Mutating a nanobody against a DUF1491 family protein

The target is a DUF1491 family protein from Cohaesibacter: MRLTSDLWVSAYLRRRNSAGKPSVLVRRGAKEAGAIFVRVDRLDGTHDLYEPASQLSYSEDNSRQGDRLFRRCLEAVSTFDIMDRLEKEAKFDSDFWVVETECADAGHDLMLADD

The starting nanobody, numbered sequentially along its chain: QVQLQESGGGLVQAGGSLRLSCTTSGFTVRDYELSWFRQAPGEEREFVGRISRGDGSTRYADSVKGRFTISRDNAKNTFYLQMNSLKTEDTAVYYCAALNFDILKSYWGQGTQVTVSS

Folding the sequences together gives this model.
């Protein structure tokens, strides 16, 4: 059974902050099933953005285990580029979450889709 | 109407200090991600620093780290950029900016000139 979006976000933020990686809720979305976007602060004024992976990226095991898979859709961009991307997302579904975590390397704790 | 207005720019000698203010109206600064950017002639706008919504954590560009400090005063609806140990390379128009991801809006001030003479 997959965690609801609000529980997933709360658990992620707790885990990251307990590991000393400052992380915050940036935007609240729909409690049960809002899509989750993750802004990764690269600590140099740029950010990466991770979006939910396509359902086609899921294996039977990932789906059965309730995993949430992500993919990086923007790399080393400004916060304003992220705003532009999210404005486009909102034209189709405005109920998404945004969380932020710090990471200068690949240590963001997101499960990534195999591409 | 949301408005941001920078003040405090001017001419200063290298090694000196200036404090920029960004006064806001039409929104509560606590609810926004607040940033300073700068732009030198012929260059793209460059990130200087930001203060996050909520807990007020700060982030700075490497070129200004240790010399510049961002702060905010929620009661005055204002945030600041304290610039110390200024260098001629810091000469630019400085812009304040505010982003709100809940409503997916961003706002910019008109800019204030900072000139650092040797």
């Amino acid at each position: 059974m997959r965690l609801t979006s609000d529980l997933w976000v709360s658990a992620y933020l707790r885990r990251r902050n307990s590991a000393g990686k400052p992380s915050v809720l940036v935007r609240r979305g729909a409690k049960e099933a809002g899509a989750i976007f993750v802004r990764v602060d690269r600590l140099d004024g740029t950010h990466d953005l991770y979006e939910p992976a396509s359902q086609l990226s899921y294996s039977e095991d990932n789906s059965r285990q309730g995993d949430r898979l992500f993919r990086r859709c923007l790399e080393a961009v400004s916060t304003f580029d992220i705003m532009d991307r999210l404005e486009k997302e909102a034209k189709f579904d405005s109920d998404f979450w945004v969380v932020e975590t710090e990471c200068a390397d690949a240590g963001h704790d997101l499960m990534l889709a195999d591409d | 109407q949301v408005q941001l207005q920078e003040s405090g720019g001017g001419l200063v000698q290298a090694g000196g200090s200036l404090r920029l203010s960004c006064t806001t109206s039409g929104f509560t600064v606590r609810d926004y991600e607040l940033s300073w950017f700068r732009q030198a002639p012929g260059e793209e706008r460059e990130f200087v620093g930001r203060i996050s919504r909520g807990d007020g954590s700060t982030r700075y560009a490497d070129s200004v780290k240790g010399r510049f400090t961002i702060s905010r005063d929620n009661a005055k609806n204002t945030f600041y950029l304290q610039m110390n140990s200024l260098k001629t390379e810091d000469t630019a128009v400085y812009y304040c900016a505010a982003l709100n991801f809940d409503i997916l809006k961003s706002y910019w001030g008109q800019g204030t000139q900072v000139t650092v003479s040797s």

None of these binders has been made or assayed, so all structures and outcomes are predictions.

Q: What does Glu33→Lys/Lys105→Met do to the starting binder?

A: Predicted affinity falls sharply, and the start remains the running best. Glu33 in CDR1 forms a salt bridge with target Arg39 and a hydrogen bond to target Thr79, while Lys105 in CDR3 only grazes target Met83. The variant cannot be placed reliably. Lysine facing arginine is the likely problem, though the mutations are not tested separately.

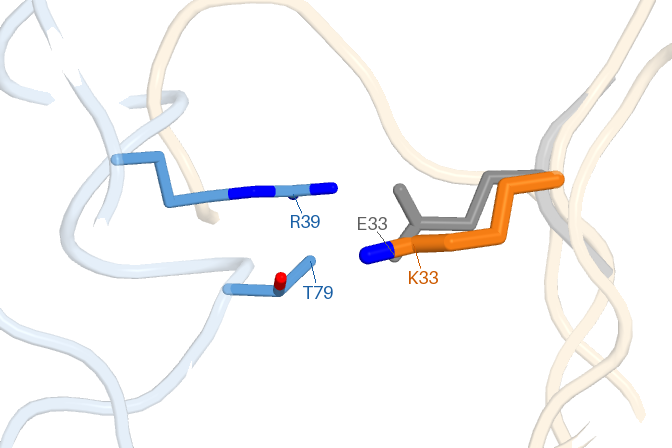
Glu33→Lys is overlaid on the earlier pose near target Arg39 and Thr79, with the old side chain gray, the new orange and target residues blue. In every panel, a dashed line is a polar contact in that particular model; the text counts only contacts that most of the models share.

Q: How does Arg59→Glu/Leu104→His fare?

A: The modelled interaction gets much weaker. Arg59 in CDR2 pairs with target Asp41 and Glu102, and Leu104 in CDR3 lies against a patch including target Met83, Leu86 and Phe96. No dependable pose emerges afterward. Glutamate may repel the acids, and histidine may be too polar for the patch.

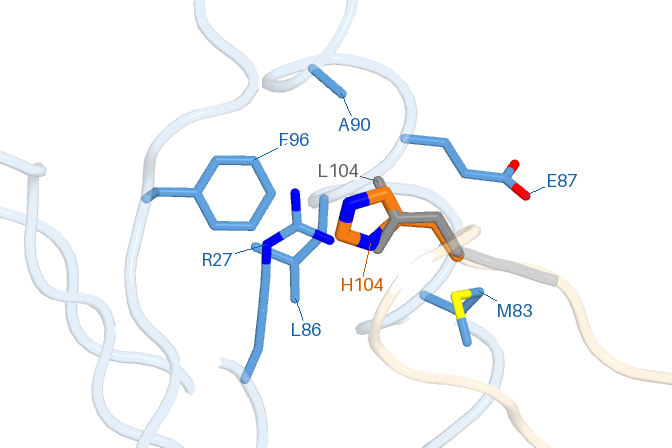
Leu104→His is overlaid on the earlier pose near target Met83, Leu86 and Phe96.

Q: What follows from Asp55→Ala/Phe101→Tyr?

A: Predicted affinity holds about level, so the start is retained. In CDR2, position 55 loses only a marginal contact with target Val24. In CDR3, Tyr101 keeps phenylalanine's contacts with target Val26, Arg39, Met83 and Leu86, reaches target Val98, and adds hydrogen bonds to target Arg39 and the backbone of target Thr79. Those bonds may merely repay the cost of stripping water from the hydroxyl.

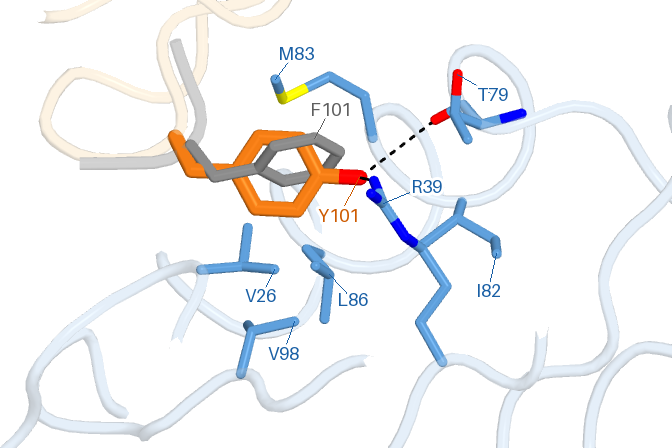
Phe101→Tyr is shown with target Val26, Arg39, Thr79 and Met83.

Q: What is the effect of Arg59→Tyr/Ala97→Phe?

A: There is a large fall in predicted affinity. Tyrosine cannot reproduce Arg59's salt bridges to target Asp41 and Glu102, and a ring may not fit where Ala97 of CDR3 just reaches target Phe80. With the variant's placement uncertain, either mutation could be responsible.

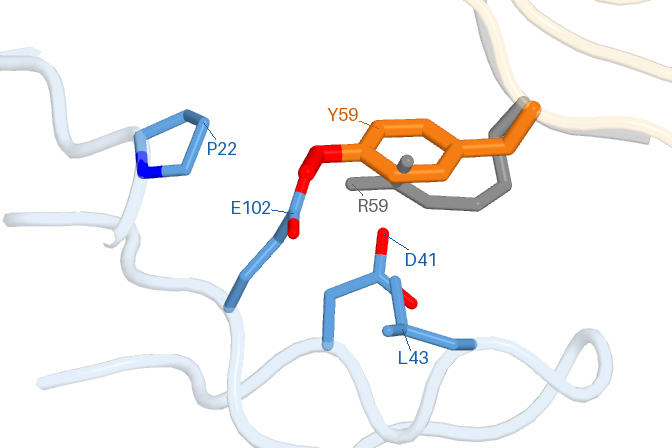
Arg59→Tyr is shown with target Asp41, Leu43 and Glu102.

Q: How does the binder respond to Leu99→Tyr/Phe101→Arg in CDR3?

A: Its modelled interaction becomes far weaker. Leu99 rests on target Thr79, Phe80 and Met83, and Phe101 sits between hydrophobic side chains and target Arg39. The variant finds no convincing pose. Arginine would bring like charge into a largely nonpolar site, and tyrosine may crowd the target helix.

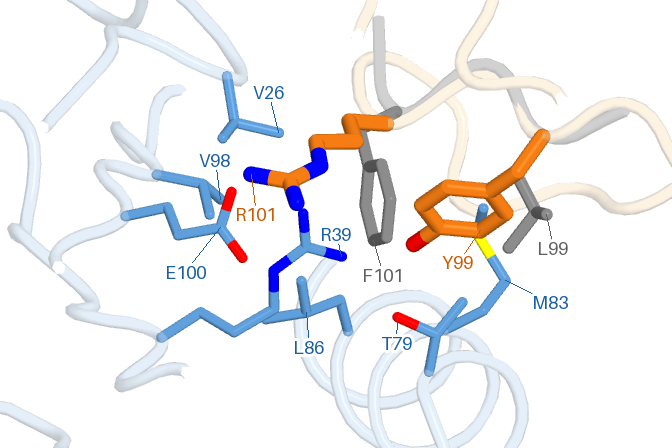
Leu99→Tyr/Phe101→Arg is overlaid on the earlier pose near target Arg39, Thr79 and Met83.

Q: What happens with Leu99→Ala?

A: Predicted affinity rises, and this variant becomes the running best. Where leucine touches target Thr79, Phe80 and Met83, alanine keeps only Phe80. Binder Glu33 and Phe101 now settle against target Thr79, although some contacts disappear, including Phe101's backbone hydrogen bond to target Arg27. The smaller side chain plausibly lets its neighbours fit the helix more closely.

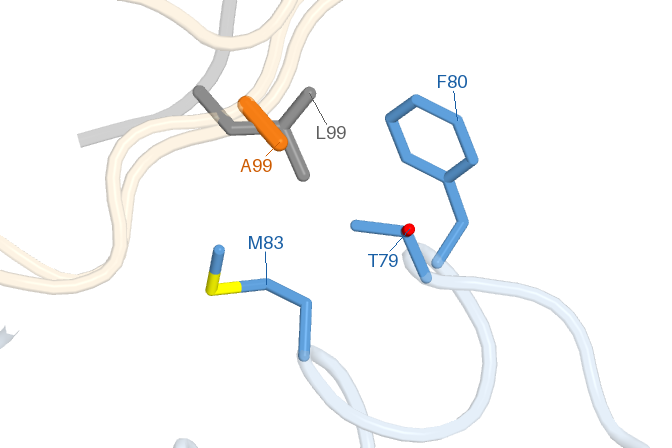
Leu99→Ala is shown with target Thr79, Phe80 and Met83.

Q: With Ala99 in place, what does Arg53→Trp/Gly54→Asp in CDR2 do?

A: The modelled interaction gets stronger, and both mutations join the running best. Arg53 hardly reaches target Val26, whereas tryptophan lies across target Val24 and Val26. Position 54 goes from no lasting contact to brushing that same Val24. An aromatic ring covering these strand valines is the likelier explanation, but its share is not isolated.

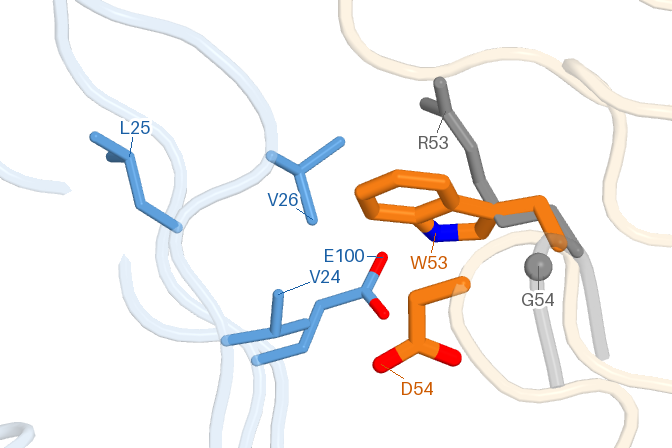
Arg53→Trp/Gly54→Asp is shown with target Val24 and Val26.

Q: How does Asp102→Tyr/Leu104→Met in CDR3 compare with the running best?

A: Predicted affinity drops steeply. Position 102 trades a backbone hydrogen bond to target Arg27 for contacts with target Val24 and Glu100. Leu104 touches target Arg27, Met83, Leu86 and Phe96, of which methionine retains only Met83. The binder shifts and Glu33 loses its salt bridge to target Arg39, so the new contacts seem to cost more than they return.

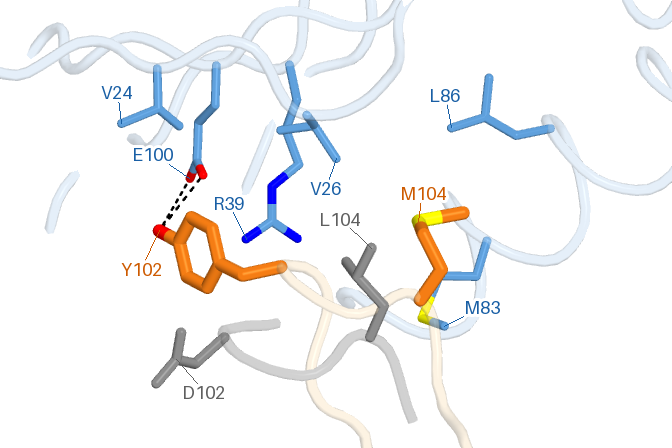
Asp102→Tyr/Leu104→Met is shown near target Val24, Met83 and Glu100, with the old binder overlaid on the new pose.

Q: And what of Asp102→Tyr/Ser106→Lys?

A: A much weaker modelled interaction results. Lys106 in CDR3 keeps serine's contacts with target Phe80 and Met83 and adds salt bridges to target Asp84 and Glu87. Yet Tyr102 again leaves target Arg27, the binder moves, and Glu33's salt bridge breaks. The repeated pattern points to Tyr102, although it is never tried alone.

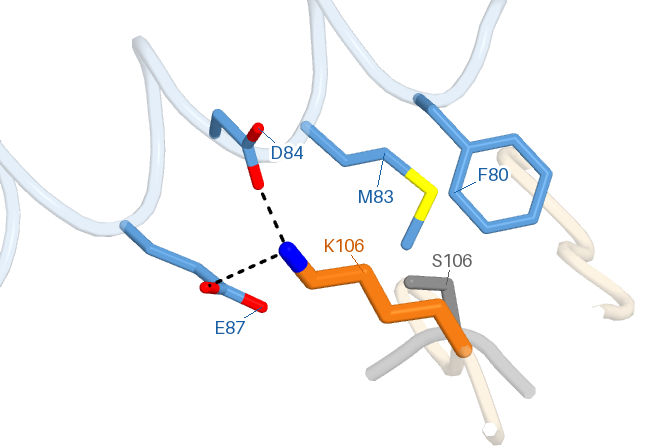
Ser106→Lys is shown with target Phe80, Met83, Asp84 and Glu87.

Q: What does Asn100→Asp in CDR3 change?

A: Predicted affinity falls a long way. Both side chains only skim target Met83, so direct contacts do not explain the loss. Elsewhere, binder Trp53, Phe101 and Ser106 lose touch with target Val24, Ile82 and Met83, respectively. Asparagine may help hold the loop in shape.

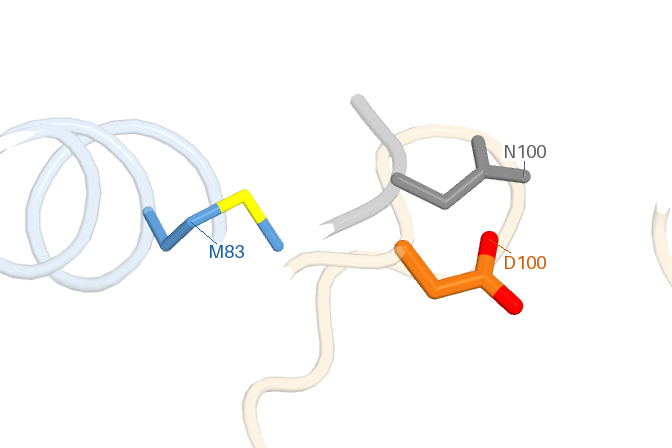
Asn100→Asp is shown with target Met83.

Q: Where does Ser106→Phe lead?

A: The modelled interaction weakens greatly. Serine touches target Phe80 and Met83, but phenylalanine keeps only the former. Binder framework residue Phe37 also loses target Phe80, and Trp53 loses target Val24. The added bulk appears to disturb the surrounding fit.

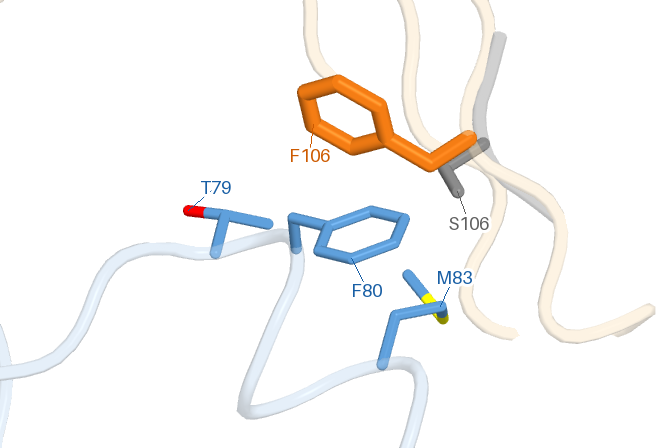
Ser106→Phe is shown with target Thr79, Phe80 and Met83.

Q: What comes of Asn100→Thr/Leu104→Pro?

A: Predicted affinity is far lower. Asn100 scarcely meets the target, whereas Leu104 covers target Met83, Leu86 and Phe96, and the variant has no trustworthy pose. Proline could sacrifice that packing and distort the backbone, but position 100 is also sensitive on its own.

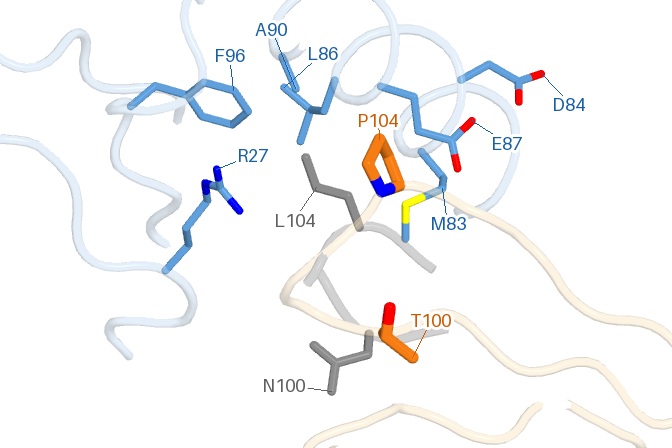
Asn100→Thr/Leu104→Pro is overlaid on the earlier pose near target Met83, Leu86 and Phe96.

Q: How does Ala99→Tyr/Phe101→Ile turn out?

A: It leaves the modelled interaction much weaker. In the running best, Ala99 meets target Phe80, and Phe101 nestles among target Arg39, Thr79, Ile82, Met83 and Leu86. The new contacts cannot be assigned reliably. Tyrosine probably overfills a position that favors alanine, while branched isoleucine may not fill the ring's place.

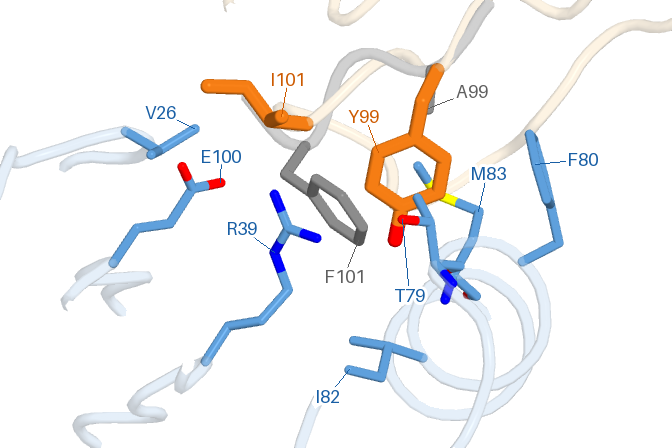
Ala99→Tyr/Phe101→Ile is overlaid on the earlier pose near target Arg39, Phe80 and Met83.

Q: What is the result of Trp53→Arg/Phe101→Asp?

A: Predicted affinity falls heavily. The variant removes both the ring on target Val24 and Val26 and the ring against target Ile82, Met83 and Leu86, and its pose is unresolved. Aspartate could in principle pair with target Arg39, but burying a charge among those nonpolar residues is probably costly.

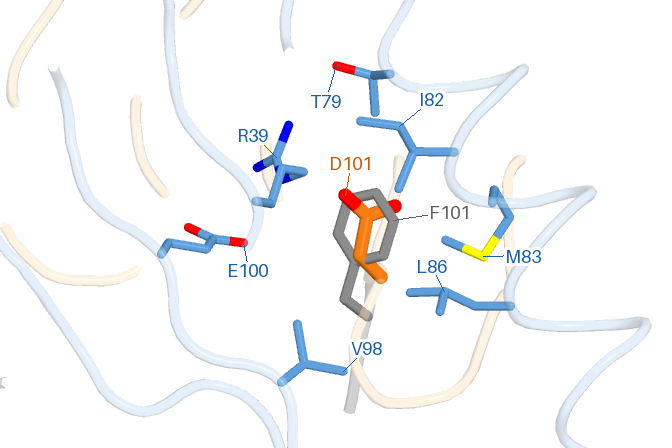
Phe101→Asp is overlaid on the earlier pose near target Arg39, Ile82, Met83 and Leu86.

Q: What does Ala98→Met/Asn100→Phe in CDR3 bring?

A: The modelled interaction gets far weaker. Before and after, position 98 only grazes target Phe80, as position 100 does target Met83. Binder Phe101 loses target Ile82 and Ser106 loses target Met83, echoing Asn100→Asp. An indirect effect on loop shape is plausible, and either mutation could contribute.

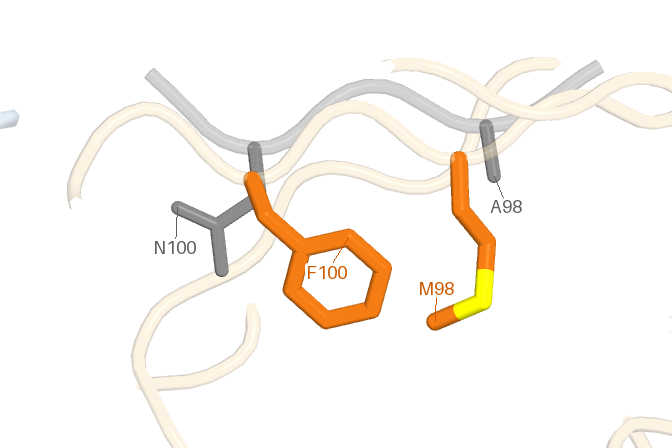
Ala98→Met/Asn100→Phe is shown with no target residue near enough to draw.

Q: How does Ser52→Arg/Ile103→Leu perform?

A: Predicted affinity rises, and both mutations are carried into the running best. Ser52 in CDR2 has no persistent target contact, but arginine reaches a salt bridge with target Glu100, despite approaching target Arg39. In CDR3, position 103 gives up a faint contact with target Arg27, and elsewhere binder Arg59 loses its bridge to target Asp41. The new charge pair may outweigh these costs, though Leu103 could also help.

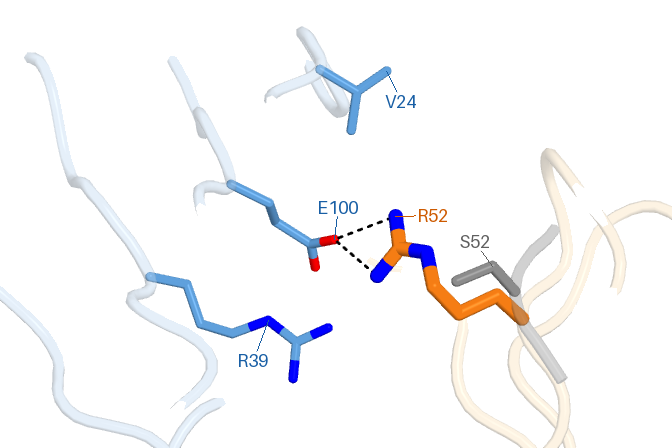
Ser52→Arg is shown with target Val24, Arg39 and Glu100.

Q: On that background, what does Ser106→Tyr do?

A: The modelled interaction is much weaker, and serine stays. Tyrosine preserves the contacts with target Phe80 and Met83 and adds a hydrogen bond to target Asp84, but binder Ala99 comes away from target Phe80. As with phenylalanine here, a large side chain seems to unsettle its neighbours.

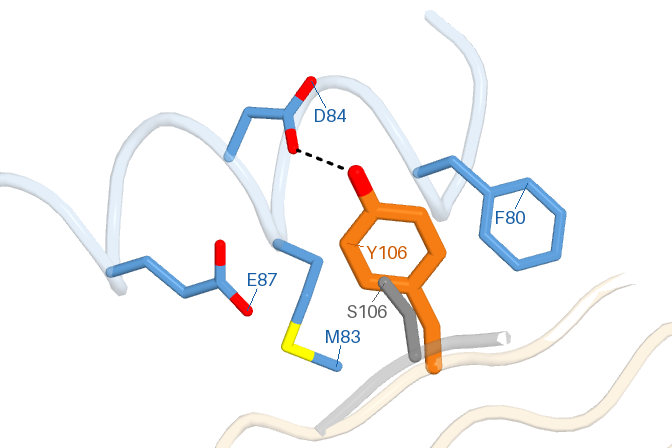
Ser106→Tyr is shown with target Phe80, Met83 and Asp84.

The best design overall carries Ser52→Arg/Arg53→Trp/Gly54→Asp/Leu99→Ala/Ile103→Leu. Its predicted affinity is far above that of the start, and its interface is modelled with confidence.

Its sequence is: QVQLQESGGGLVQAGGSLRLSCTTSGFTVRDYELSWFRQAPGEEREFVGRIRWDDGSTRYADSVKGRFTISRDNAKNTFYLQMNSLKTEDTAVYYCAAANFDLLKSYWGQGTQVTVSS

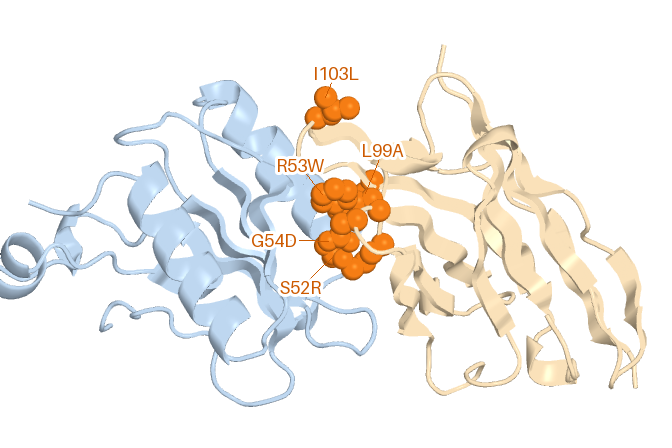
The whole final complex shows the target in pale blue and the binder in pale orange, with side chains that differ from the start as orange spheres.

Against this target, the predictions favor a close hydrophobic fit along the helix bearing Phe80, Met83 and Leu86. The binder supplies an aromatic ring at 101, where tyrosine also appears tolerated, and leucine at 104. Its framework Phe37 and Trp108 meet target Phe80 together with the small Ala97, Ala99 and Ser106. Around this core, binder Glu33 pairs with target Arg39, Arg50 with target Asp41 and Arg52 with target Glu100, while Trp53 covers target Val24 and Asp102 keeps a backbone hydrogen bond to target Arg27.

The predictions disfavor bulk at binder positions 99 and 106, and replacing Asn100 despite its slight contact. Paired mutations also argue, less directly, against charge reversal at 33 or 59, charge at 101, tyrosine at 102 and losing leucine at 104. An added salt bridge or hydrogen bond seems to help only when the existing fit survives.